# Shaping a nanobody against a bacterial HPt domain

Our target is a bacterial HPt domain-containing protein.

Target sequence: MTETILNQSMIKDIQDVMGDEAIEVISELIHSFLRDAPKQIVKMKDGVVENDREVVLLAAHTLKGSSANIGAEFLSSTSFELEMTAESDDIPLILSKINNIENAFNTTKAELQRVASNF

Starting nanobody: QVQLVESGGGLVQAGGSLRLSCAASGISLSRYSVAWYRQDPGKQRALVARIFNFGFIIYDDSVKGRFTISRDNAKNTVHLQMNSLKPEDTAVYYCNARDGGTGREYWGQGTQVTVSS

Predicted starting complex, target first:
Amino acid sequence: MTETILNQSMIKDIQDVMGDEAIEVISELIHSFLRDAPKQIVKMKDGVVENDREVVLLAAHTLKGSSANIGAEFLSSTSFELEMTAESDDIPLILSKINNIENAFNTTKAELQRVASNF
Amino acid sequence: QVQLVESGGGLVQAGGSLRLSCAASGISLSRYSVAWYRQDPGKQRALVARIFNFGFIIYDDSVKGRFTISRDNAKNTVHLQMNSLKPEDTAVYYCNARDGGTGREYWGQGTQVTVSS
């Protein structure tokens, strides 16, 4: 594994710039990401159920970008793996990659919650 | 080649409005957080607003309620709607895209905003 679960450079930059206000801003940032990311995973699963590979591809693309924005490198990389092949993989392989994304999200969520609780 | 191109700057009377645009090529803004910075003569660049792909937005206190940042990932663009402009808003405005994971940044060339009293 070459990607970190959470690169905290963005969070550290917010801490450095915002001083006393950083805690509230970082908590809101984390909450916003944790609200959005599960919606993309649901879209991936629904896309498989509906036999709509474009929906799977778009949801993977979106989660890749959102993860990169917050520094979740492992989740972003895992999402990219599905994005690359959503239209060509057979369904069992697509489901396996969605499971990998879900596991990566749960690990990322735990790390983000740990960061938020250390305020 | 990565390129960010700002547009929409110009001269405007105090109380007026401008809409800045930042168009990206060579990168997909969906991966990046995107910001507007300003640079006053003789000073370092300062954050004006930043938008994340999942909808979270940061504004500098001096522009809250007057400026609105928005993103259109399909068009690979970001906008800054600048209302109720003041002479103090006069600056060069730069578009910035930052990779949250690596910290890599790209900058545009800047667009001048001048607010006359």

The structures and binding effects we discuss are model predictions, and experiments might show something different.

## CDR3 and CDR1

Our first mutant is Gly101Leu, in the nanobody's CDR3, numbering sequentially along each chain. Once it is in the sequence, predicted affinity is lower. The glycine backbone hydrogen-bonds to the target's Asn7 and to the backbone of its Ala68. With leucine, the nanobody cannot be placed reliably, perhaps because so large a side chain crowds those bonds. We keep the starting design.

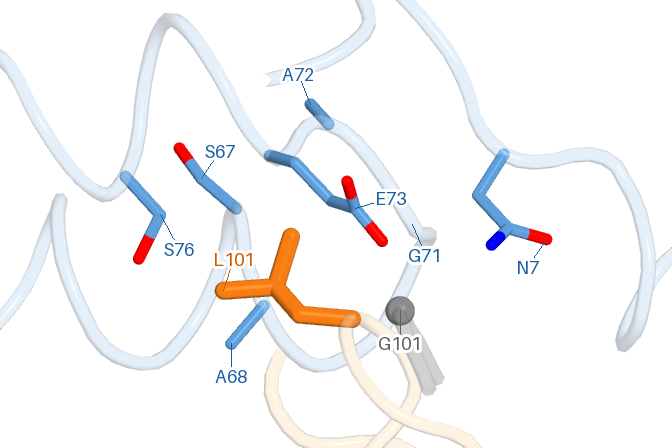
Gly101Leu laid onto the earlier pose near target Asn7, Ala68 and Glu73, with the old residue gray, the new one orange and target residues blue. Only one of the repeated predictions is pictured each time, with dashes for its possible hydrogen bonds; the description keeps to bonds found in a majority of the models.

Next is Arg31Lys, in CDR1, and the predicted outcome for target engagement is a loss. Arginine only grazes the target's Gly65, Ala68 and Asn69, yet lysine leaves the binding mode uncertain. Such light contacts don't explain the result, and arginine stays.

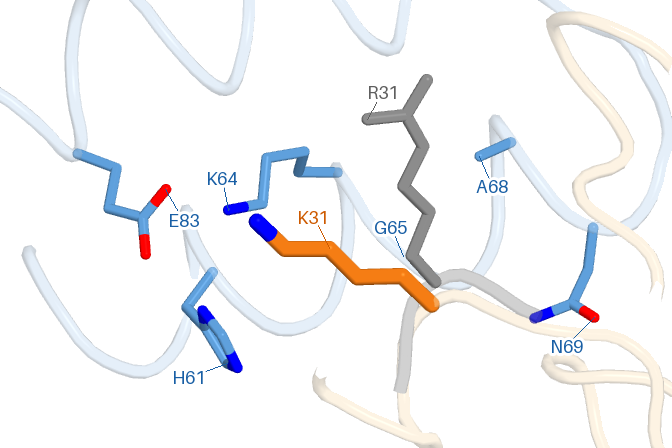
Arg31Lys laid onto the earlier pose near target Gly65, Ala68 and Asn69.

Now set Arg98Lys, in CDR3, against the starting design: the advantage in computed binding goes to the mutant. Both side chains rest against the target's Met10 and form a salt bridge with its Asp13, so the contacts offer no clear reason. We carry Lys98 forward.

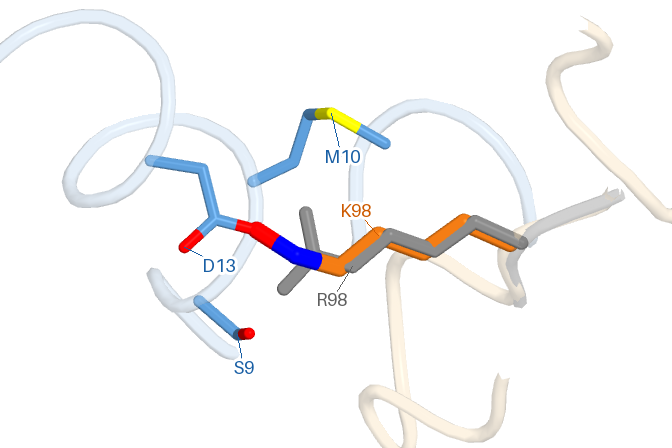
Arg98Lys beside target Ser9, Met10 and Asp13.

## Around the target's Ser66, Ala68 and Asn69

Taken on its own, Asn53Leu in CDR2 appears to disfavor modelled binding, and we leave it behind. Asparagine lies against the target's Ser66 and hydrogen-bonds to it. Leucine is similar in size but has no polar side-chain group, which may be why no dependable complex emerges.

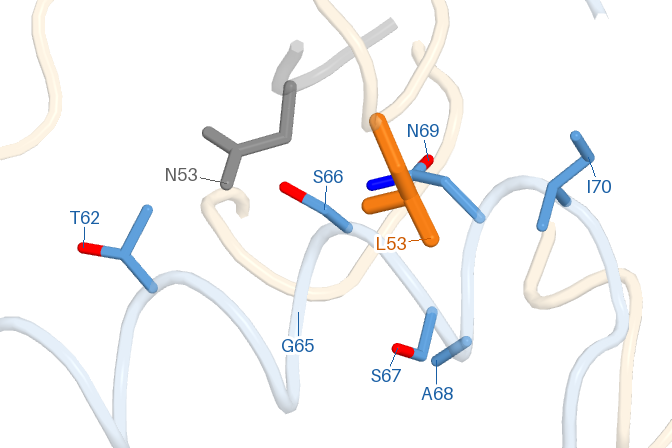
Asn53Leu overlaid on the earlier pose near target Ser66 and Asn69.

Once Leu29Phe is in CDR1, affinity is expected to be higher, and it joins Lys98 in the best design so far. Neither residue keeps steady contact with the target. Elsewhere, though, the binder's Arg31 settles against target Ala68, and its Asn53 gains packing and a backbone hydrogen bond with target Asn69, while its Ser33 loses a backbone bond to that residue. The ring may act indirectly, by adjusting how the loops sit.

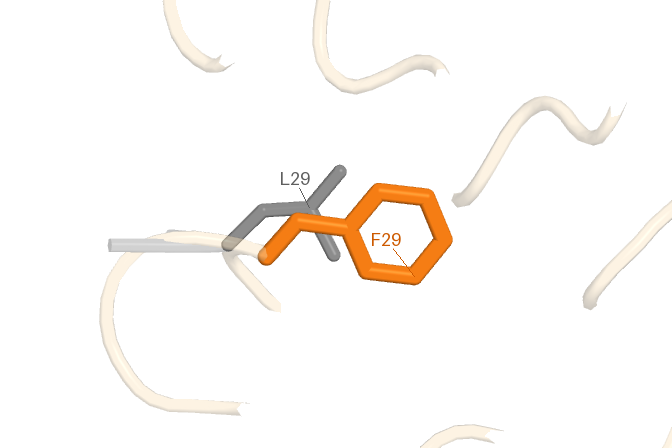
Leu29Phe, with no target residue close enough to draw.

For Gly100Asp, in CDR3, the predicted outcome is a large loss of engagement. Glycine makes a backbone-to-backbone hydrogen bond with the target's Ala68, whereas the mutant has no trustworthy placement. That close approach may leave no room for a charged side chain, or may need glycine's flexibility. We keep Gly100.

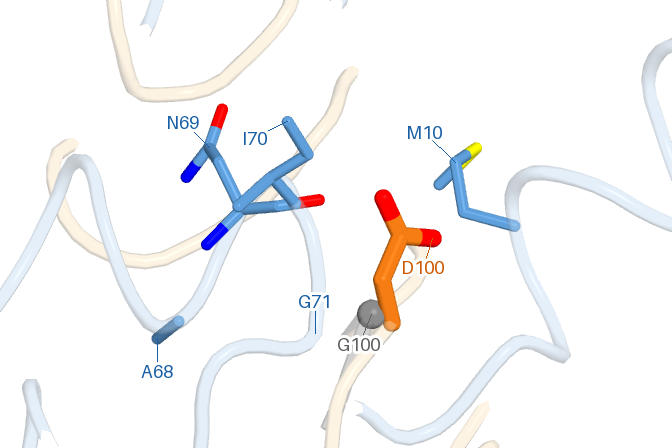
Gly100Asp laid onto the earlier pose near target Met10, Ala68 and Asn69.

Compare Ser30Gly, in CDR1, with the best design so far, and computed binding is about tied. Serine brushes the target's His61, Gly65 and Asn69, and glycine still brushes Gly65 and Asn69. The binder's Arg31 gains a hydrogen bond to target Ser76, while its Asn53 and Lys98 lose packing against target Ser66 and Asp13, respectively. These shifts may cancel out, and serine stays.

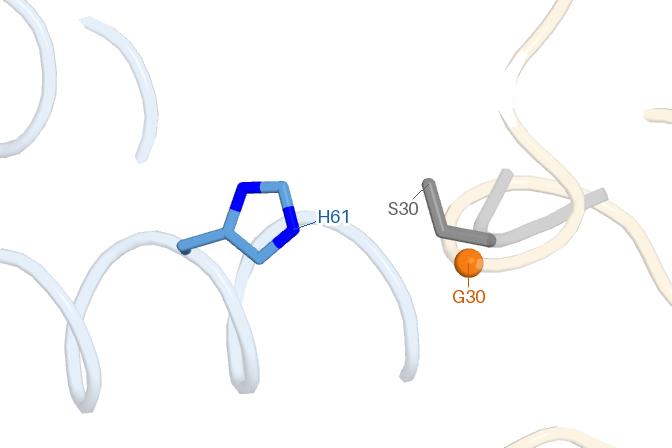
Ser30Gly beside target His61.

## Side chains of CDR2 and CDR1

By itself, Phe54Gln in CDR2 appears to disfavor predicted binding strongly. The phenyl ring nestles among the target's Leu29, Ser32, Phe33, Asp36, Ser66 and Asn69. With glutamine we get no convincing complex, plausibly because a flexible, polar side chain cannot replace that broad nonpolar face. We discard it.

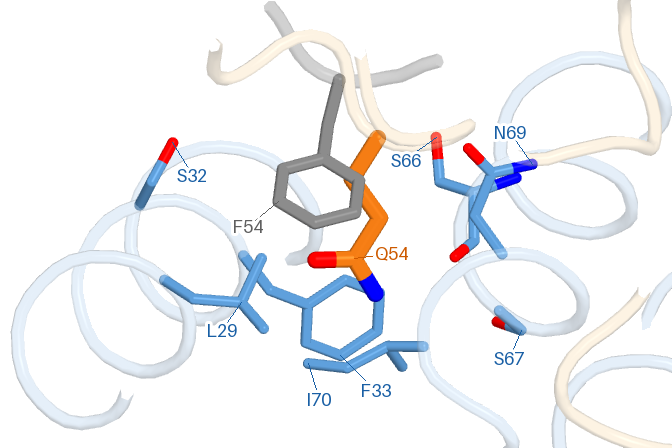
Phe54Gln overlaid on the earlier pose near target Leu29, Ser32, Phe33 and Ser66.

What about Phe54Tyr? With this substitution in place, predicted affinity is far lower, and the ring's contacts again give way to an uncertain placement. Tyrosine adds only a hydroxyl, so aromatic character is not enough. Together, these mutants suggest a snug site that tolerates polar groups poorly. Phe54 stays.

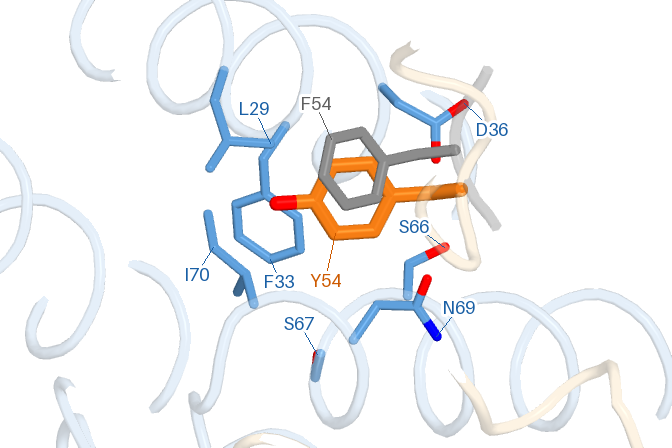
Phe54Tyr overlaid on the earlier pose near target Leu29, Phe33, Asp36 and Ser66.

The computed outcome of Tyr32Ser, in CDR1, is a large loss of engagement, so we retain tyrosine. Its backbone hydrogen-bonds to the target's Asn69, while the mutant finds no reliable binding mode. Serine has the same backbone atoms, so that bond alone doesn't explain this; the ring may help hold the loop in shape.

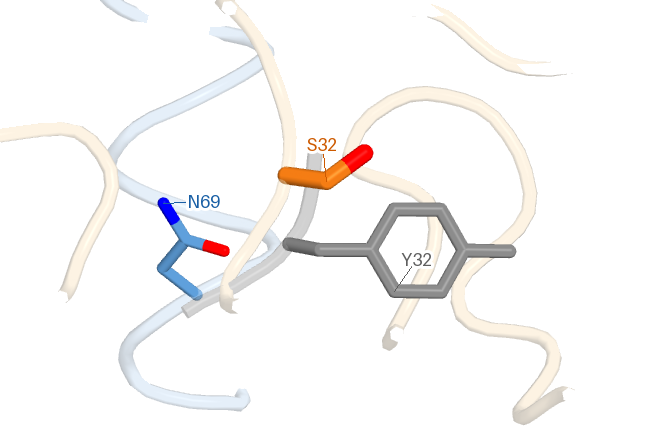
Tyr32Ser beside target Asn69.

We return to Arg31Lys, now alongside Phe29 and Lys98, and the advantage in predicted binding goes to the best design so far. Both residues make a backbone hydrogen bond to the target's Asn69, but packing moves from its Ala68 to its Gly65. The binder's Ser30 and Ser33 gain hydrogen bonds to target His61 and Asn69, respectively, while its Lys98 loses packing against target Ser9 and Asp13. Positive charge alone seems insufficient in either background, and we keep arginine.

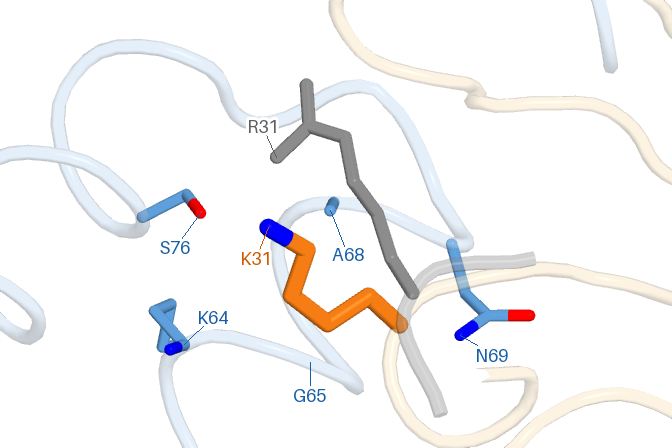
Arg31Lys near target Gly65, Ala68, Asn69 and Ser76.

## The CDR3 loop

Taken alone, Gly101Lys appears to disfavor modelled binding strongly. Where glycine's backbone bonds to the target's Asn7 and Ala68, we now have no credible arrangement. As with leucine, bulk is a likely problem, even with the target's oppositely charged Glu73 nearby. We set lysine aside.

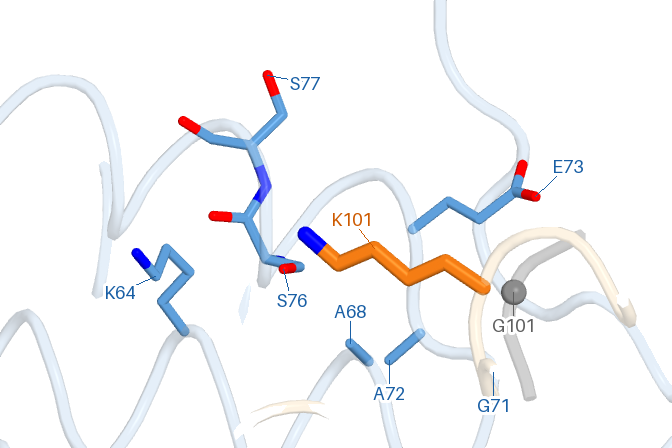
Gly101Lys laid onto the earlier pose near target Lys64, Ala68 and Glu73.

Once Gly101Ala is in the sequence, predicted affinity is far higher. Alanine preserves the backbone bonds to the target's Asn7 and Ala68 and adds packing against its Ala68 and Glu73, although the binder's Lys98 loses a hydrogen bond to target Ser9. We can infer a space that fits a methyl group but not leucine or lysine. We carry Ala101 forward.

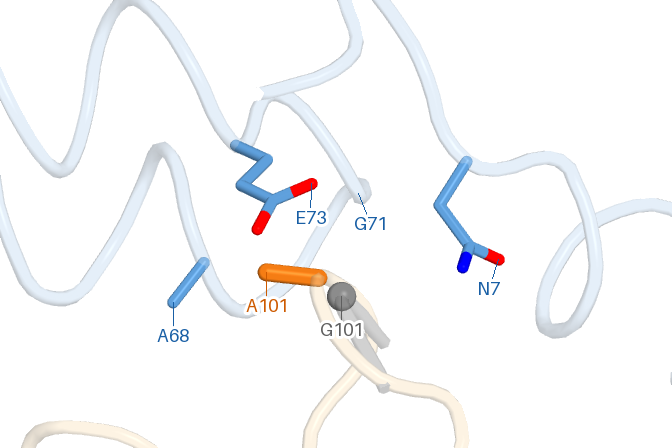
Gly101Ala among target Asn7, Ala68, Gly71 and Glu73.

For Asp99Thr, the predicted outcome is a large loss of engagement. Aspartate only skims the target's Ala68, whereas threonine hydrogen-bonds to its backbone. The binder's Asn53 and Gly100 also gain hydrogen bonds, to target Gly65 and Asn7. However, its Arg31 loses packing against target Ala68 and comes near the target's similarly charged Lys64, and its Phe54 loses packing against target Asp36. Those costs may outweigh the added bonds, and Asp99 stays.

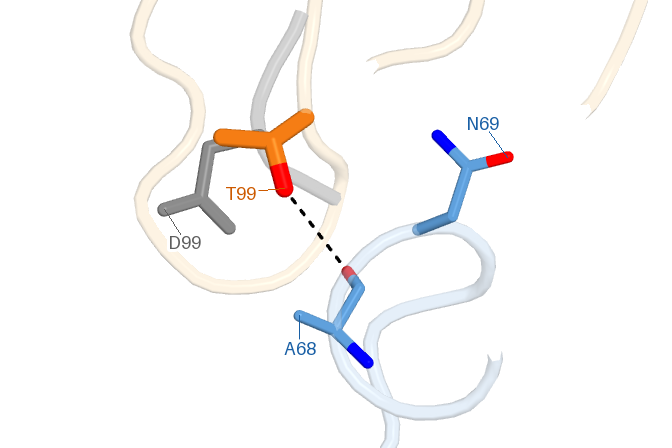
Asp99Thr beside target Ala68 and Asn69.

Weigh Thr102Gln against the best design so far, and computed binding favors keeping threonine. Threonine lightly touches the target's Asn7; glutamine does too and also grazes its Glu73, while the binder's Ala101 gains packing against target Gly71. These contacts don't account for the loss.

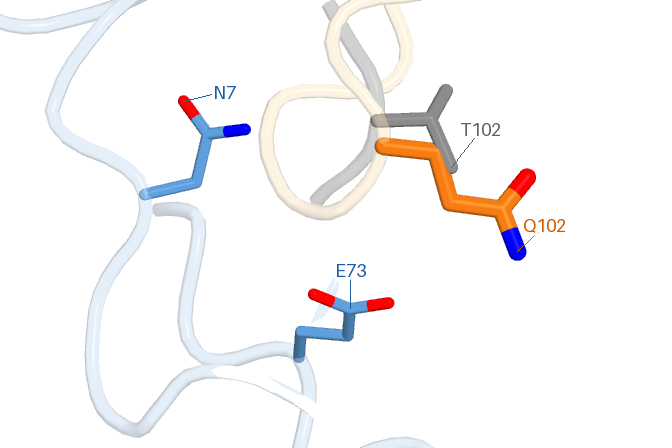
Thr102Gln beside target Asn7 and Glu73.

## CDR2 and the target's helix

On its own, Phe56Arg appears to disfavor predicted binding strongly. Phenylalanine lies along the target's Val25, Glu28, Leu29 and Ser32, while the mutant cannot be positioned with confidence. Arginine could in principle pair with Glu28, but covering the nonpolar valine and leucine probably matters more. We keep Phe56.

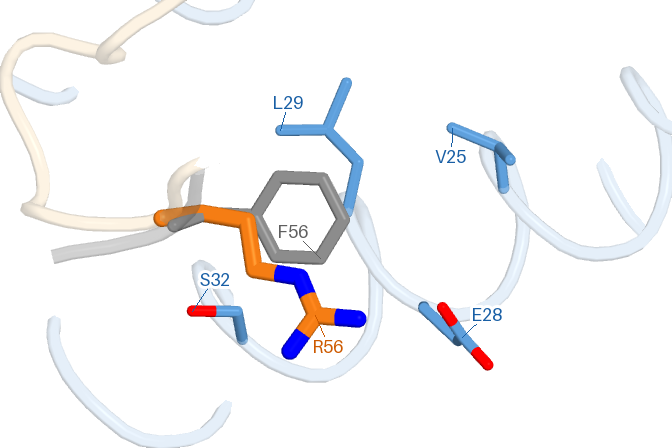
Phe56Arg laid onto the earlier pose near target Val25, Glu28, Leu29 and Ser32.

## The whole interface

The best design overall combines Leu29Phe, Arg98Lys and Gly101Ala, and is predicted to bind far better than the start.

Final sequence: QVQLVESGGGLVQAGGSLRLSCAASGISFSRYSVAWYRQDPGKQRALVARIFNFGFIIYDDSVKGRFTISRDNAKNTVHLQMNSLKPEDTAVYYCNAKDGATGREYWGQGTQVTVSS

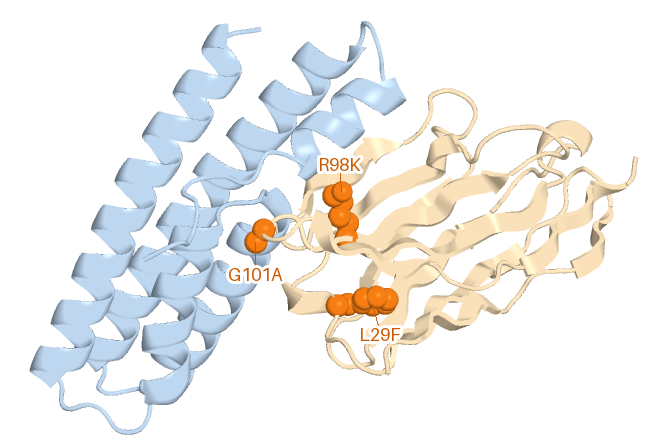
The final complex, with the target pale blue, the binder pale orange and the side chains from Leu29Phe, Arg98Lys and Gly101Ala as orange spheres.

So what does this target want? In CDR2, the predictions favor nonpolar rings at binder positions 54 and 56, covering the surface around target Leu29, and a hydrogen-bonding Asn53 beside target Ser66 and Asn69. In CDR3, they favor lysine at 98 opposite target Asp13, then glycine at 100 and alanine at 101, whose backbones bond to target Ala68. They also prefer the binder's Arg31, Phe29, Tyr32, Asp99 and Thr102 to the alternatives tried, although direct contacts explain these preferences less well.

The predictions argue against polar or charged replacements for the CDR2 rings, against aspartate at 100 and against long side chains at 101. They also caution us that neither a conservative substitution nor an added hydrogen bond guarantees a better design.